# Designing a minibinder against adenylate kinase

The target is adenylate kinase from Polymorphospora rubra.

Target sequence: MAIAPDVRRIALIRAPGADVHSPAEILAGQLGLRPVSPGNLFRRHVQHRTPQGLVALQHMNGGRLVPDELIVDLLAETLSNAKSGWVLAGFPRRVEQAELLAERGHPPEMAVELTITPDEVDVSHWATVTGRPPDERRAQLAASIADYRETAEPLRAHYRRRGILRNTSAYGGPEEVADRIRTLLAG

Starting binder: MKGAFFNPFYDGDKSEKSKRFQKLVIYALSNRLNEDTDFLFDIFEKYGAREAYEVVEKEKPELVEKVFK

A model of the two together, with the target as the first chain:
Amino acid sequence: MAIAPDVRRIALIRAPGADVHSPAEILAGQLGLRPVSPGNLFRRHVQHRTPQGLVALQHMNGGRLVPDELIVDLLAETLSNAKSGWVLAGFPRRVEQAELLAERGHPPEMAVELTITPDEVDVSHWATVTGRPPDERRAQLAASIADYRETAEPLRAHYRRRGILRNTSAYGGPEEVADRIRTLLAG
Amino acid sequence: MKGAFFNPFYDGDKSEKSKRFQKLVIYALSNRLNEDTDFLFDIFEKYGAREAYEVVEKEKPELVEKVFK
Repeated sequence: MAIAPDVRRIALIRAPGADVHSPAEILAGQLGLRPVSPGNLFRRHVQHRTPQGLVALQHMNGGRLVPDELIVDLLAETLSNAKSGWVLAGFPRRVEQAELLAERGHPPEMAVELTITPDEVDVSHWATVTGRPPDERRAQLAASIADYRETAEPLRAHYRRRGILRNTSAYGGPEEVADRIRTLLAG
Repeated sequence: MKGAFFNPFYDGDKSEKSKRFQKLVIYALSNRLNEDTDFLFDIFEKYGAREAYEVVEKEKPELVEKVFK
């Protein structure tokens, strides 16, 4: 499937260690799209005690998982109102979420996986605050990235099969990352 | 086969530190501690649950003590 030059519905898939939120905000501002963070949306619903936020809180207080259907239904309202298009930051995280998002009428036109290596991550703040060796954080990241490569493959395959999966590095400043994503959108 | 789920403060890590982090988040949300919730969300996005807990222990020890004392 060919990618249209005016891609307006973009999902950013986050690998461990990658920042997707700042690049999503910058990219959305550059393209006139609405940046959407499901985590922030969820947090606001809970903080404002909306009916959906209370249901989510009950699941969390009961030690139960919050159903994907609840999260995607929250997203669907926001995505429907984003008439100019949207940049969805850090979601979906699993193929079941991608399928549900499409079922609710909001498939992305492009999915961009942001990846980073442990050596590329700035670990100085963590090391300073904890007083622990920076290589310990890098080892933790390496383990998380290895796990992610296996567990995220069904999601990658889902978007690859549709011809809309792209990959780029999350290394550098968020403006650099946003520019790399913009280049992928043009190609 | 487990149902699909979303928890903005759960990343699959099963460590005790990750579980403690989730309890901090639930406490802050339940008690309307919006500034603490915002901090916990930001630090989770930067580090993931296990390492976020390690940072919170150092940067907000009073919150940790409040929840776990």

Nothing here is measured: every structure and every change in binding is a model's prediction.

## The opening loop and the second and third helices

Q: Does the starting binder improve with Y to F at position 10, T to V at 37 and E to D at 54?

A: Yes, it is predicted to bind better. V37 keeps threonine's packing against target R43 and also reaches Q47. D54 retains the salt bridge to target R132, while F10 makes no steady contact. No substitution can be credited alone. This mutant becomes the working design, which only a better mutant replaces.

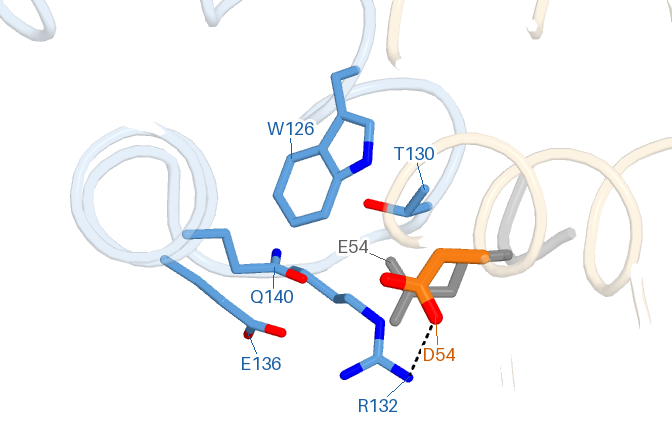
E to D at position 54 near target W126, R132 and E136, with the old side chain gray, the new orange and the target blue. Here and below, any dashes link polar atoms that lie close in one sampled model; the discussion ignores those that don't recur across predictions.

Q: After F to Q at position 41 and K to L at 46, does the binder hold more or less tightly?

A: Far less tightly, the model says. Position 41 trades aromatic packing against target G39 and R43 for hydrogen bonds to N40 and R43, and position 46 loses target H125. Polar bonds may be poor compensation for a broad ring.

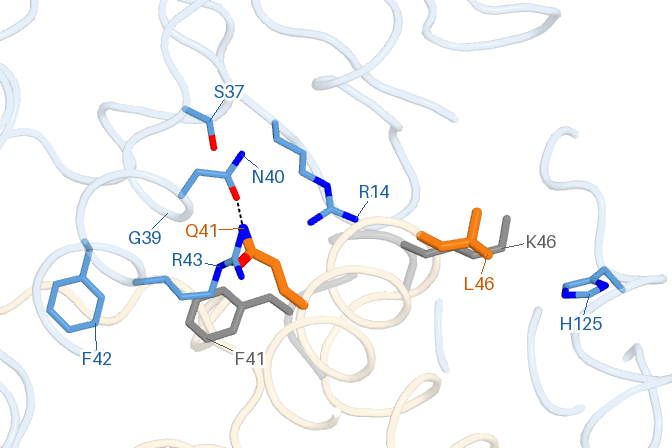
F to Q at position 41 and K to L at 46, near target G39, N40, R43 and H125.

Q: What is the net effect of E to F at position 45, K to Q at 46 and E to R at 51?

A: A predicted loss. The binder sits differently: position 45 exchanges its salt bridge with target R14 for the nonpolar P38, F42, V66 and I71. Position 46 moves from target H125 to R93, and R51 finds no stable partner.

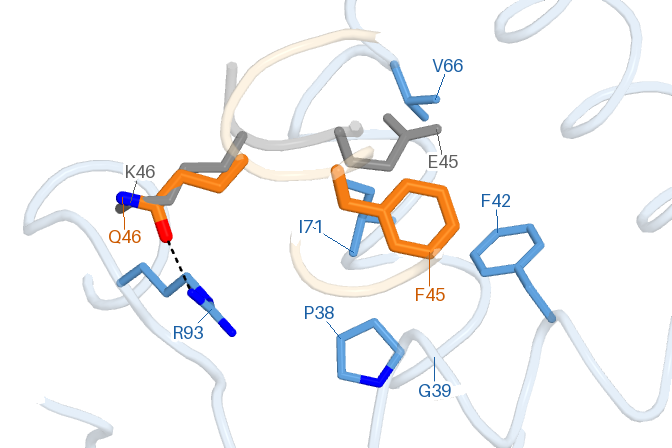
E to F at position 45 and K to Q at 46, near target F42, I71 and R93, with the old binder overlaid on the new pose.

Q: Would skipping G to R at position 3 and E to K at 51 mean missing a better binder?

A: No, predicted binding falls sharply. E51 lies against target R137 and Q140, so lysine might be repelled by the arginine. The mutant cannot be placed reliably, however, leaving no contacts to support this.

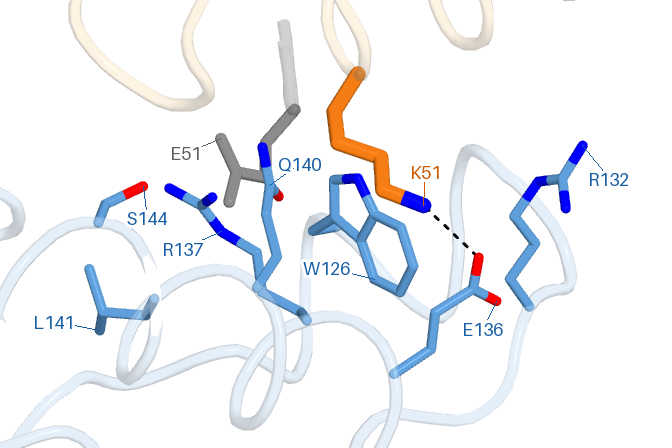
E to K at position 51, with target W126, R137 and Q140.

## The opening loop and the first helix

Q: Do F to Y at position 5 and P to S at 8 make a better binder?

A: No, the two are predicted to be about level. Both old residues only graze the target. Y5 now meets target G63 and S8 meets target I71, but a backbone hydrogen bond to target R14 disappears. The working design stays.

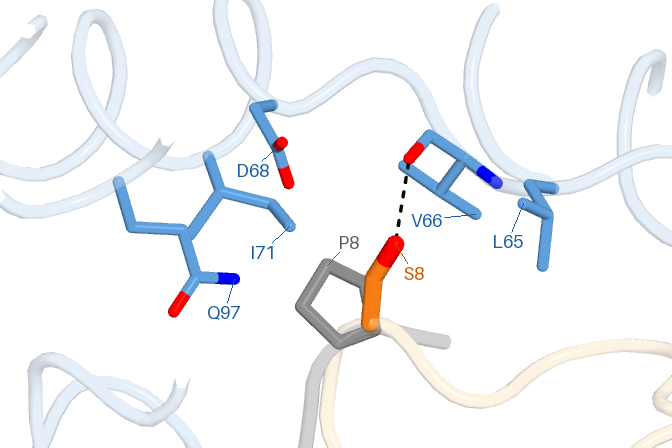
P to S at position 8, near target V66, D68 and I71.

Q: After F to G at position 5 and S to N at 30, is binding tighter or looser?

A: Much tighter, by prediction. N30 keeps serine's hydrogen bonds to target R49 and N61 and adds packing against L57. G5 hardly touches anything, yet the pose shifts, bringing binder F6, P8 and F9 against target P38, G39 and R43, respectively. Flexible glycine may let the loop settle, though either substitution could be responsible. Both enter the working design.

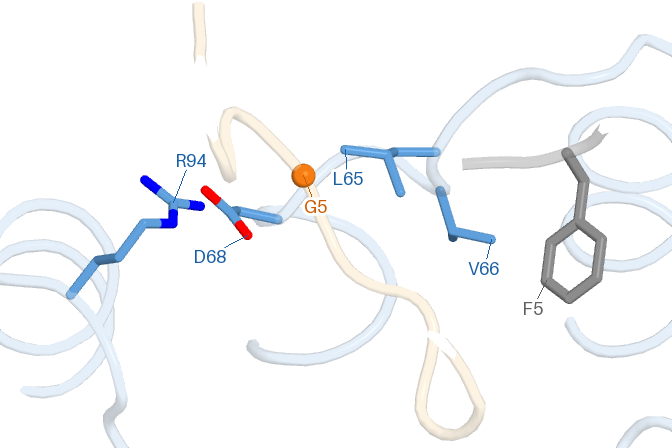
F to G at position 5, near target L65, D68 and R94, with the old binder overlaid on the new pose.

## The opening loop and the third helix

Q: What do K to S at position 2 and P to S at 8 do overall?

A: They weaken predicted binding. K2's salt bridge to target D147 goes, as does P8's packing against target G39 and F42. Serine at 8 is tolerated in the earlier mutant, perhaps because proline has little contact to lose there.

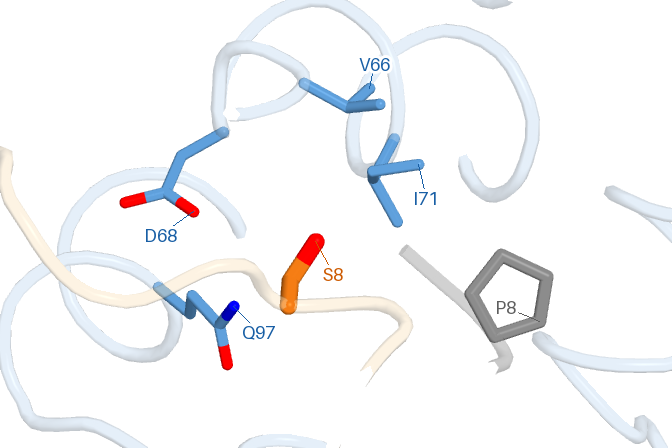
P to S at position 8, near target V66, I71 and Q97, with the old binder overlaid on the new pose.

Q: Is the mutant with A to I at position 4 and F to H at 9 worth keeping?

A: No, computed binding declines. I4 gains contact with target D68 and E96, acidic neighbours for a hydrocarbon side chain. Position 9 leaves target R43 for M60, and binder F6 loses target F42, suggesting a less snug loop.

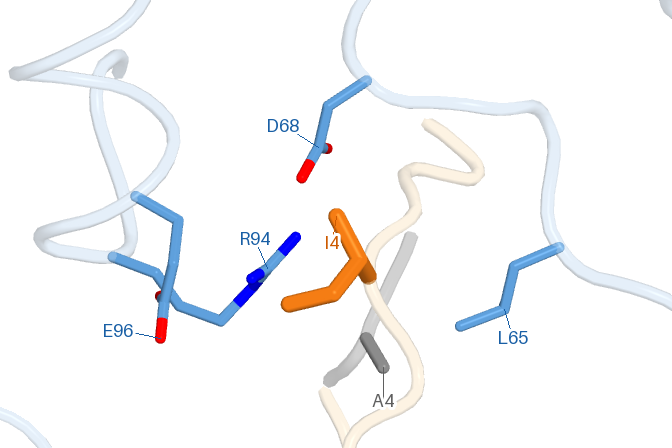
A to I at position 4, near target D68, R94 and E96.

Q: Is the binder better with F to Y at position 6, R to Y at 50 and E to K at 51?

A: No, it is predicted to be far poorer. Y6 keeps the backbone bond to target V66 but loses F42, perhaps because a hydroxyl suits this nonpolar patch badly. Y50 drops the hydrogen bond to target Q140. K51 gives up the salt bridge with target R137 and bonds to the backbone of target D122.

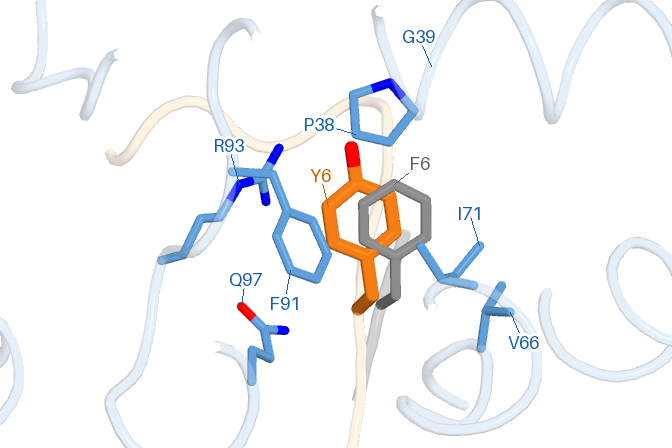
F to Y at position 6, near target P38, V66, I71 and F91.

Q: After A to L at position 4 and P to E at 8, is the grip stronger or weaker?

A: Much weaker, in the model. L4 only skims the surface. E8 forms a salt bridge with target R94, but the pose shifts, and binder F6 loses target P38, I71 and its backbone bond to V66. The new charge pair apparently cannot make up for an unseated loop.

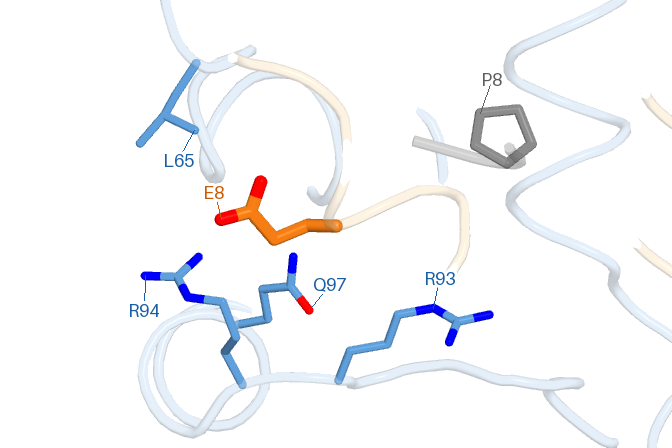
P to E at position 8, near target R93 and R94, with the old binder overlaid on the new pose.

## The helical faces and the loop's aromatic residues

Q: What is the net result of L to M at position 29 and E to Q at 51?

A: A predicted gain. The longer, flexible M29 keeps target V46, L57 and M60 and also reaches F42. Q51 replaces the salt bridge to target R137 with a hydrogen bond and adds another to the backbone of target E136, plausibly because an amide can donate as well as accept. Their shares cannot be separated, and both join the working design.

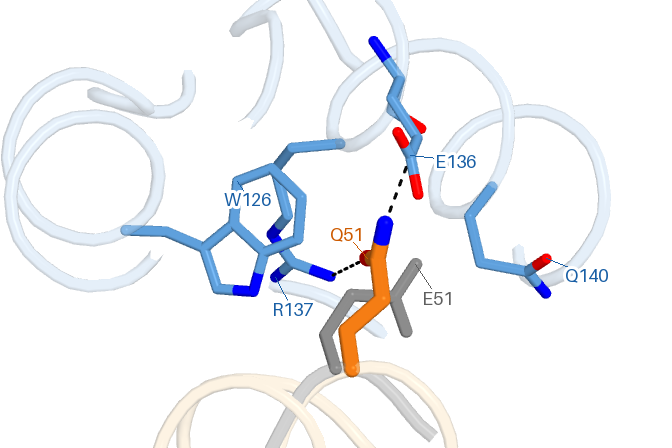
E to Q at position 51, near target W126, E136, R137 and Q140.

Q: Would dropping the mutant with F to L at position 41, R to T at 50 and K to E at 58 cost us a better binder?

A: No, its modelled binding is far weaker. L41 keeps target R43 but misses G39, and the short T50 leaves target Q140 for R137. E58 touches target V129 and T130 just as lysine does, so the contacts point more toward the other two substitutions.

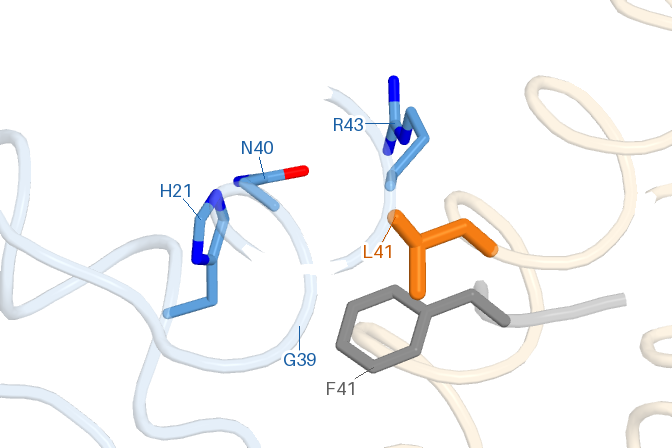
F to L at position 41, near target G39, N40 and R43.

Q: Do F to L at position 6 and F to Q at 10 improve on the working design?

A: No, poorer binding is predicted. L6 retains the backbone bond to target V66 but leaves P38, F42, I71 and F91 for R93. Q10 swaps packing against target L65 for a backbone bond to R93. Being nonpolar may not suffice at position 6 without the ring's size and shape.

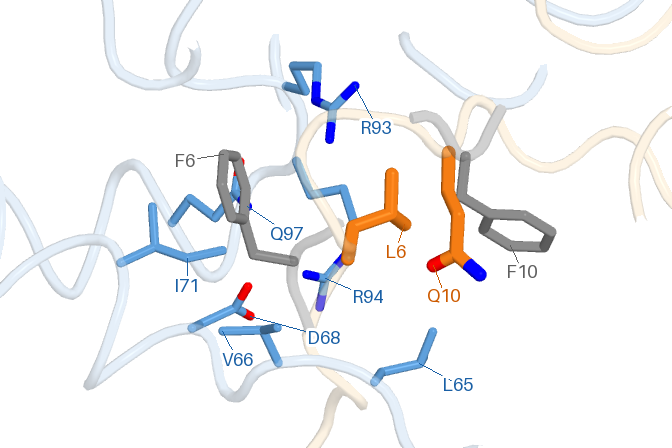
F to L at position 6 and F to Q at 10, near target L65, V66 and R93.

Q: After Y to E at position 47, Q to I at 51 and E to R at 59, does the binder hold more or less firmly?

A: Far less firmly, by prediction. E47 gains a salt bridge with target R137 but loses tyrosine's packing against W126. I51 keeps its neighbours without glutamine's hydrogen bonds, and R59 scarcely reaches target V129. This region seems to need both packing and polar bonds.

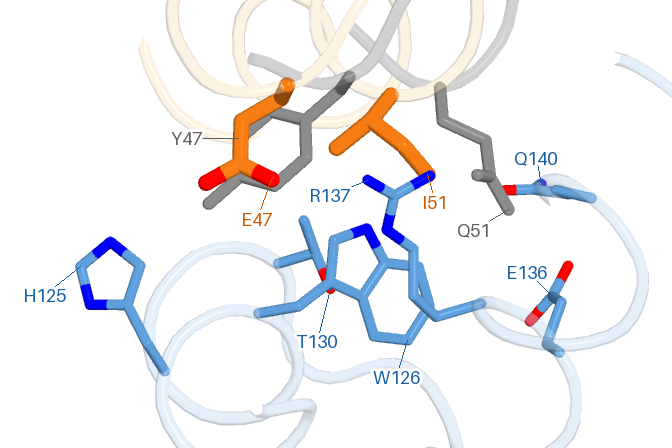
Q to I at position 51 and Y to E at 47, near target W126, R137 and Q140.

Q: On balance, what follows from R to D at position 32 and F to E at 41?

A: A loss in computed binding. D32 turns a like-charge encounter with target R49 into a salt bridge, and E41 pairs with target R43. However, position 41 loses target G39, and binder D38 loses its bridge to target R44. Removing the ring may outweigh the new pairs, consistent with the other mutants at 41.

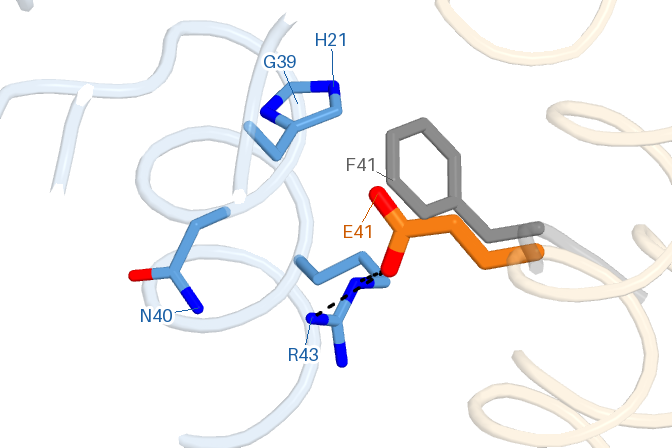
F to E at position 41, near target G39, N40 and R43.

Q: Would passing over M to T at position 29 and Q to W at 51 mean missing an improvement?

A: No, predicted binding drops steeply. T29 keeps the backbone bond to target R49 but loses the whole nonpolar patch that methionine covers. W51, like isoleucine, packs against target W126, R137 and Q140 without hydrogen bonding. Either loss could matter.

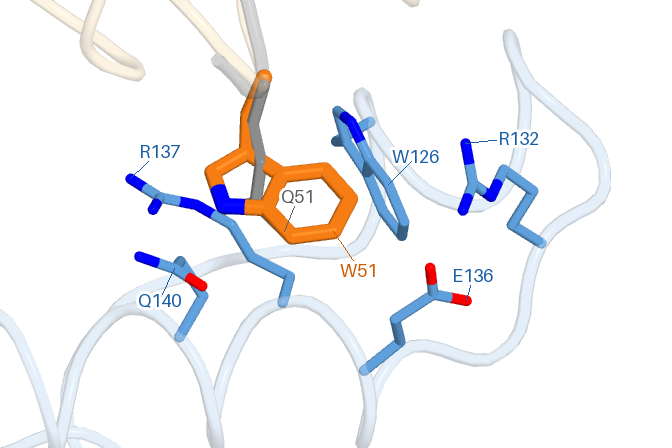
Q to W at position 51, near target W126, E136, R137 and Q140.

## The opening loop and the second helix

Q: After G to E at position 3 and E to M at 45, is binding stronger or weaker?

A: Apparently neither; the prediction is about the same. Position 3 remains peripheral. M45 loses the salt bridge to target R14 but keeps the backbone bond and lies against R14 and H21, which may compensate. Neither substitution is kept.

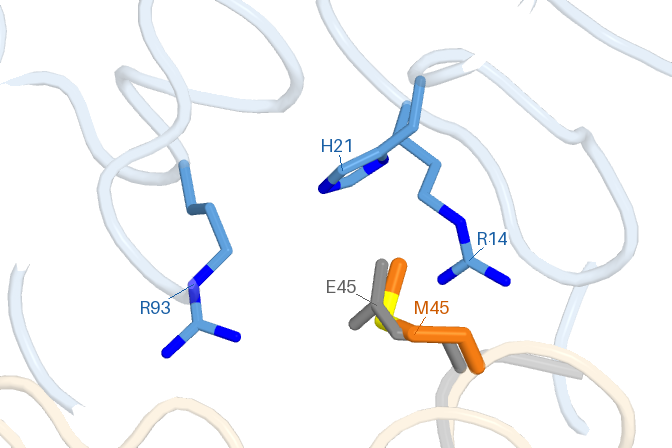
E to M at position 45, near target R14 and H21.

Q: What is the net effect of A to E at position 4, G to A at 5 and N to T at 34?

A: A large predicted loss. E4 makes little contact, and T34 still meets target Q47. A5 touches target L65 but lacks glycine's backbone bond to R94, while binder F6 slips off target P38 and F42. Even a methyl group may disturb this loop, though no mutant tests that alone.

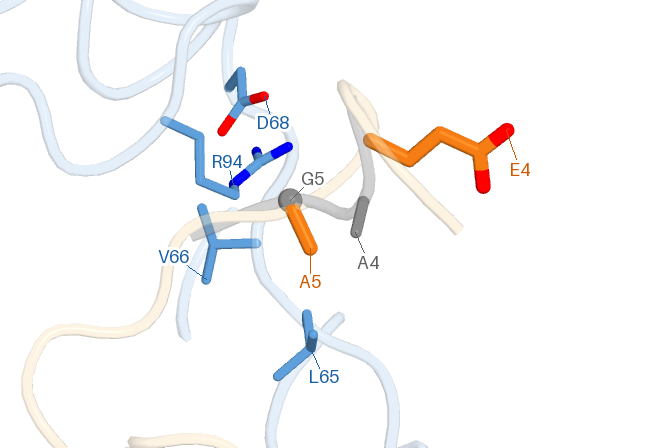
G to A at position 5 and A to E at 4, near target L65, D68 and R94.

## The whole interface

The best design overall carries G5, F10, M29, N30, V37, Q51 and D54, and is predicted to bind far better than the start.

Final binder: MKGAGFNPFFDGDKSEKSKRFQKLVIYAMNNRLNEDVDFLFDIFEKYGARQAYDVVEKEKPELVEKVFK

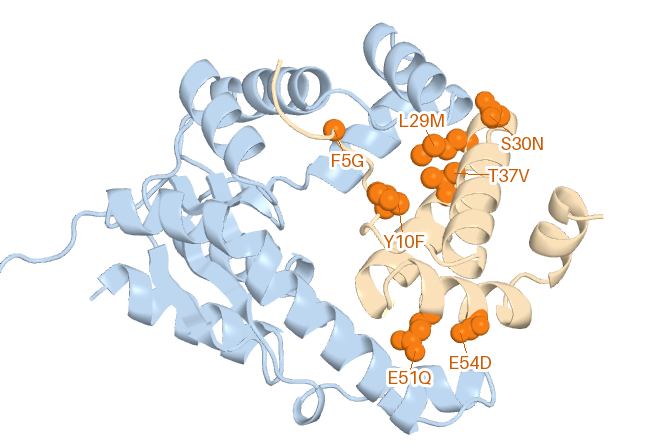
The final complex, with the target pale blue, the binder pale orange and side chains that differ from the start as orange spheres.

Because substitutions always come in groups here, each preference is an inference. In the opening loop, the predictions favor phenylalanine at 6 against target P38, F42, I71 and F91, supported by glycine at 5, proline at 8 and phenylalanines at 9 and 10.

Along the helices, they favor a long nonpolar side chain at 29 for target F42, V46, L57 and M60, and aromatic rings at 41, against target G39 and R43, and at 47, against target W126. Polar partners complete the fit: asparagine at 30 for target N61, arginine at 50 for target Q140, glutamine at 51 for target E136 and R137, and aspartate at 54 for target R132.

The predictions disfavor positive or bulky nonpolar side chains at 51, a short one at 29, changes that unseat F6, and new salt bridges bought at the cost of packing.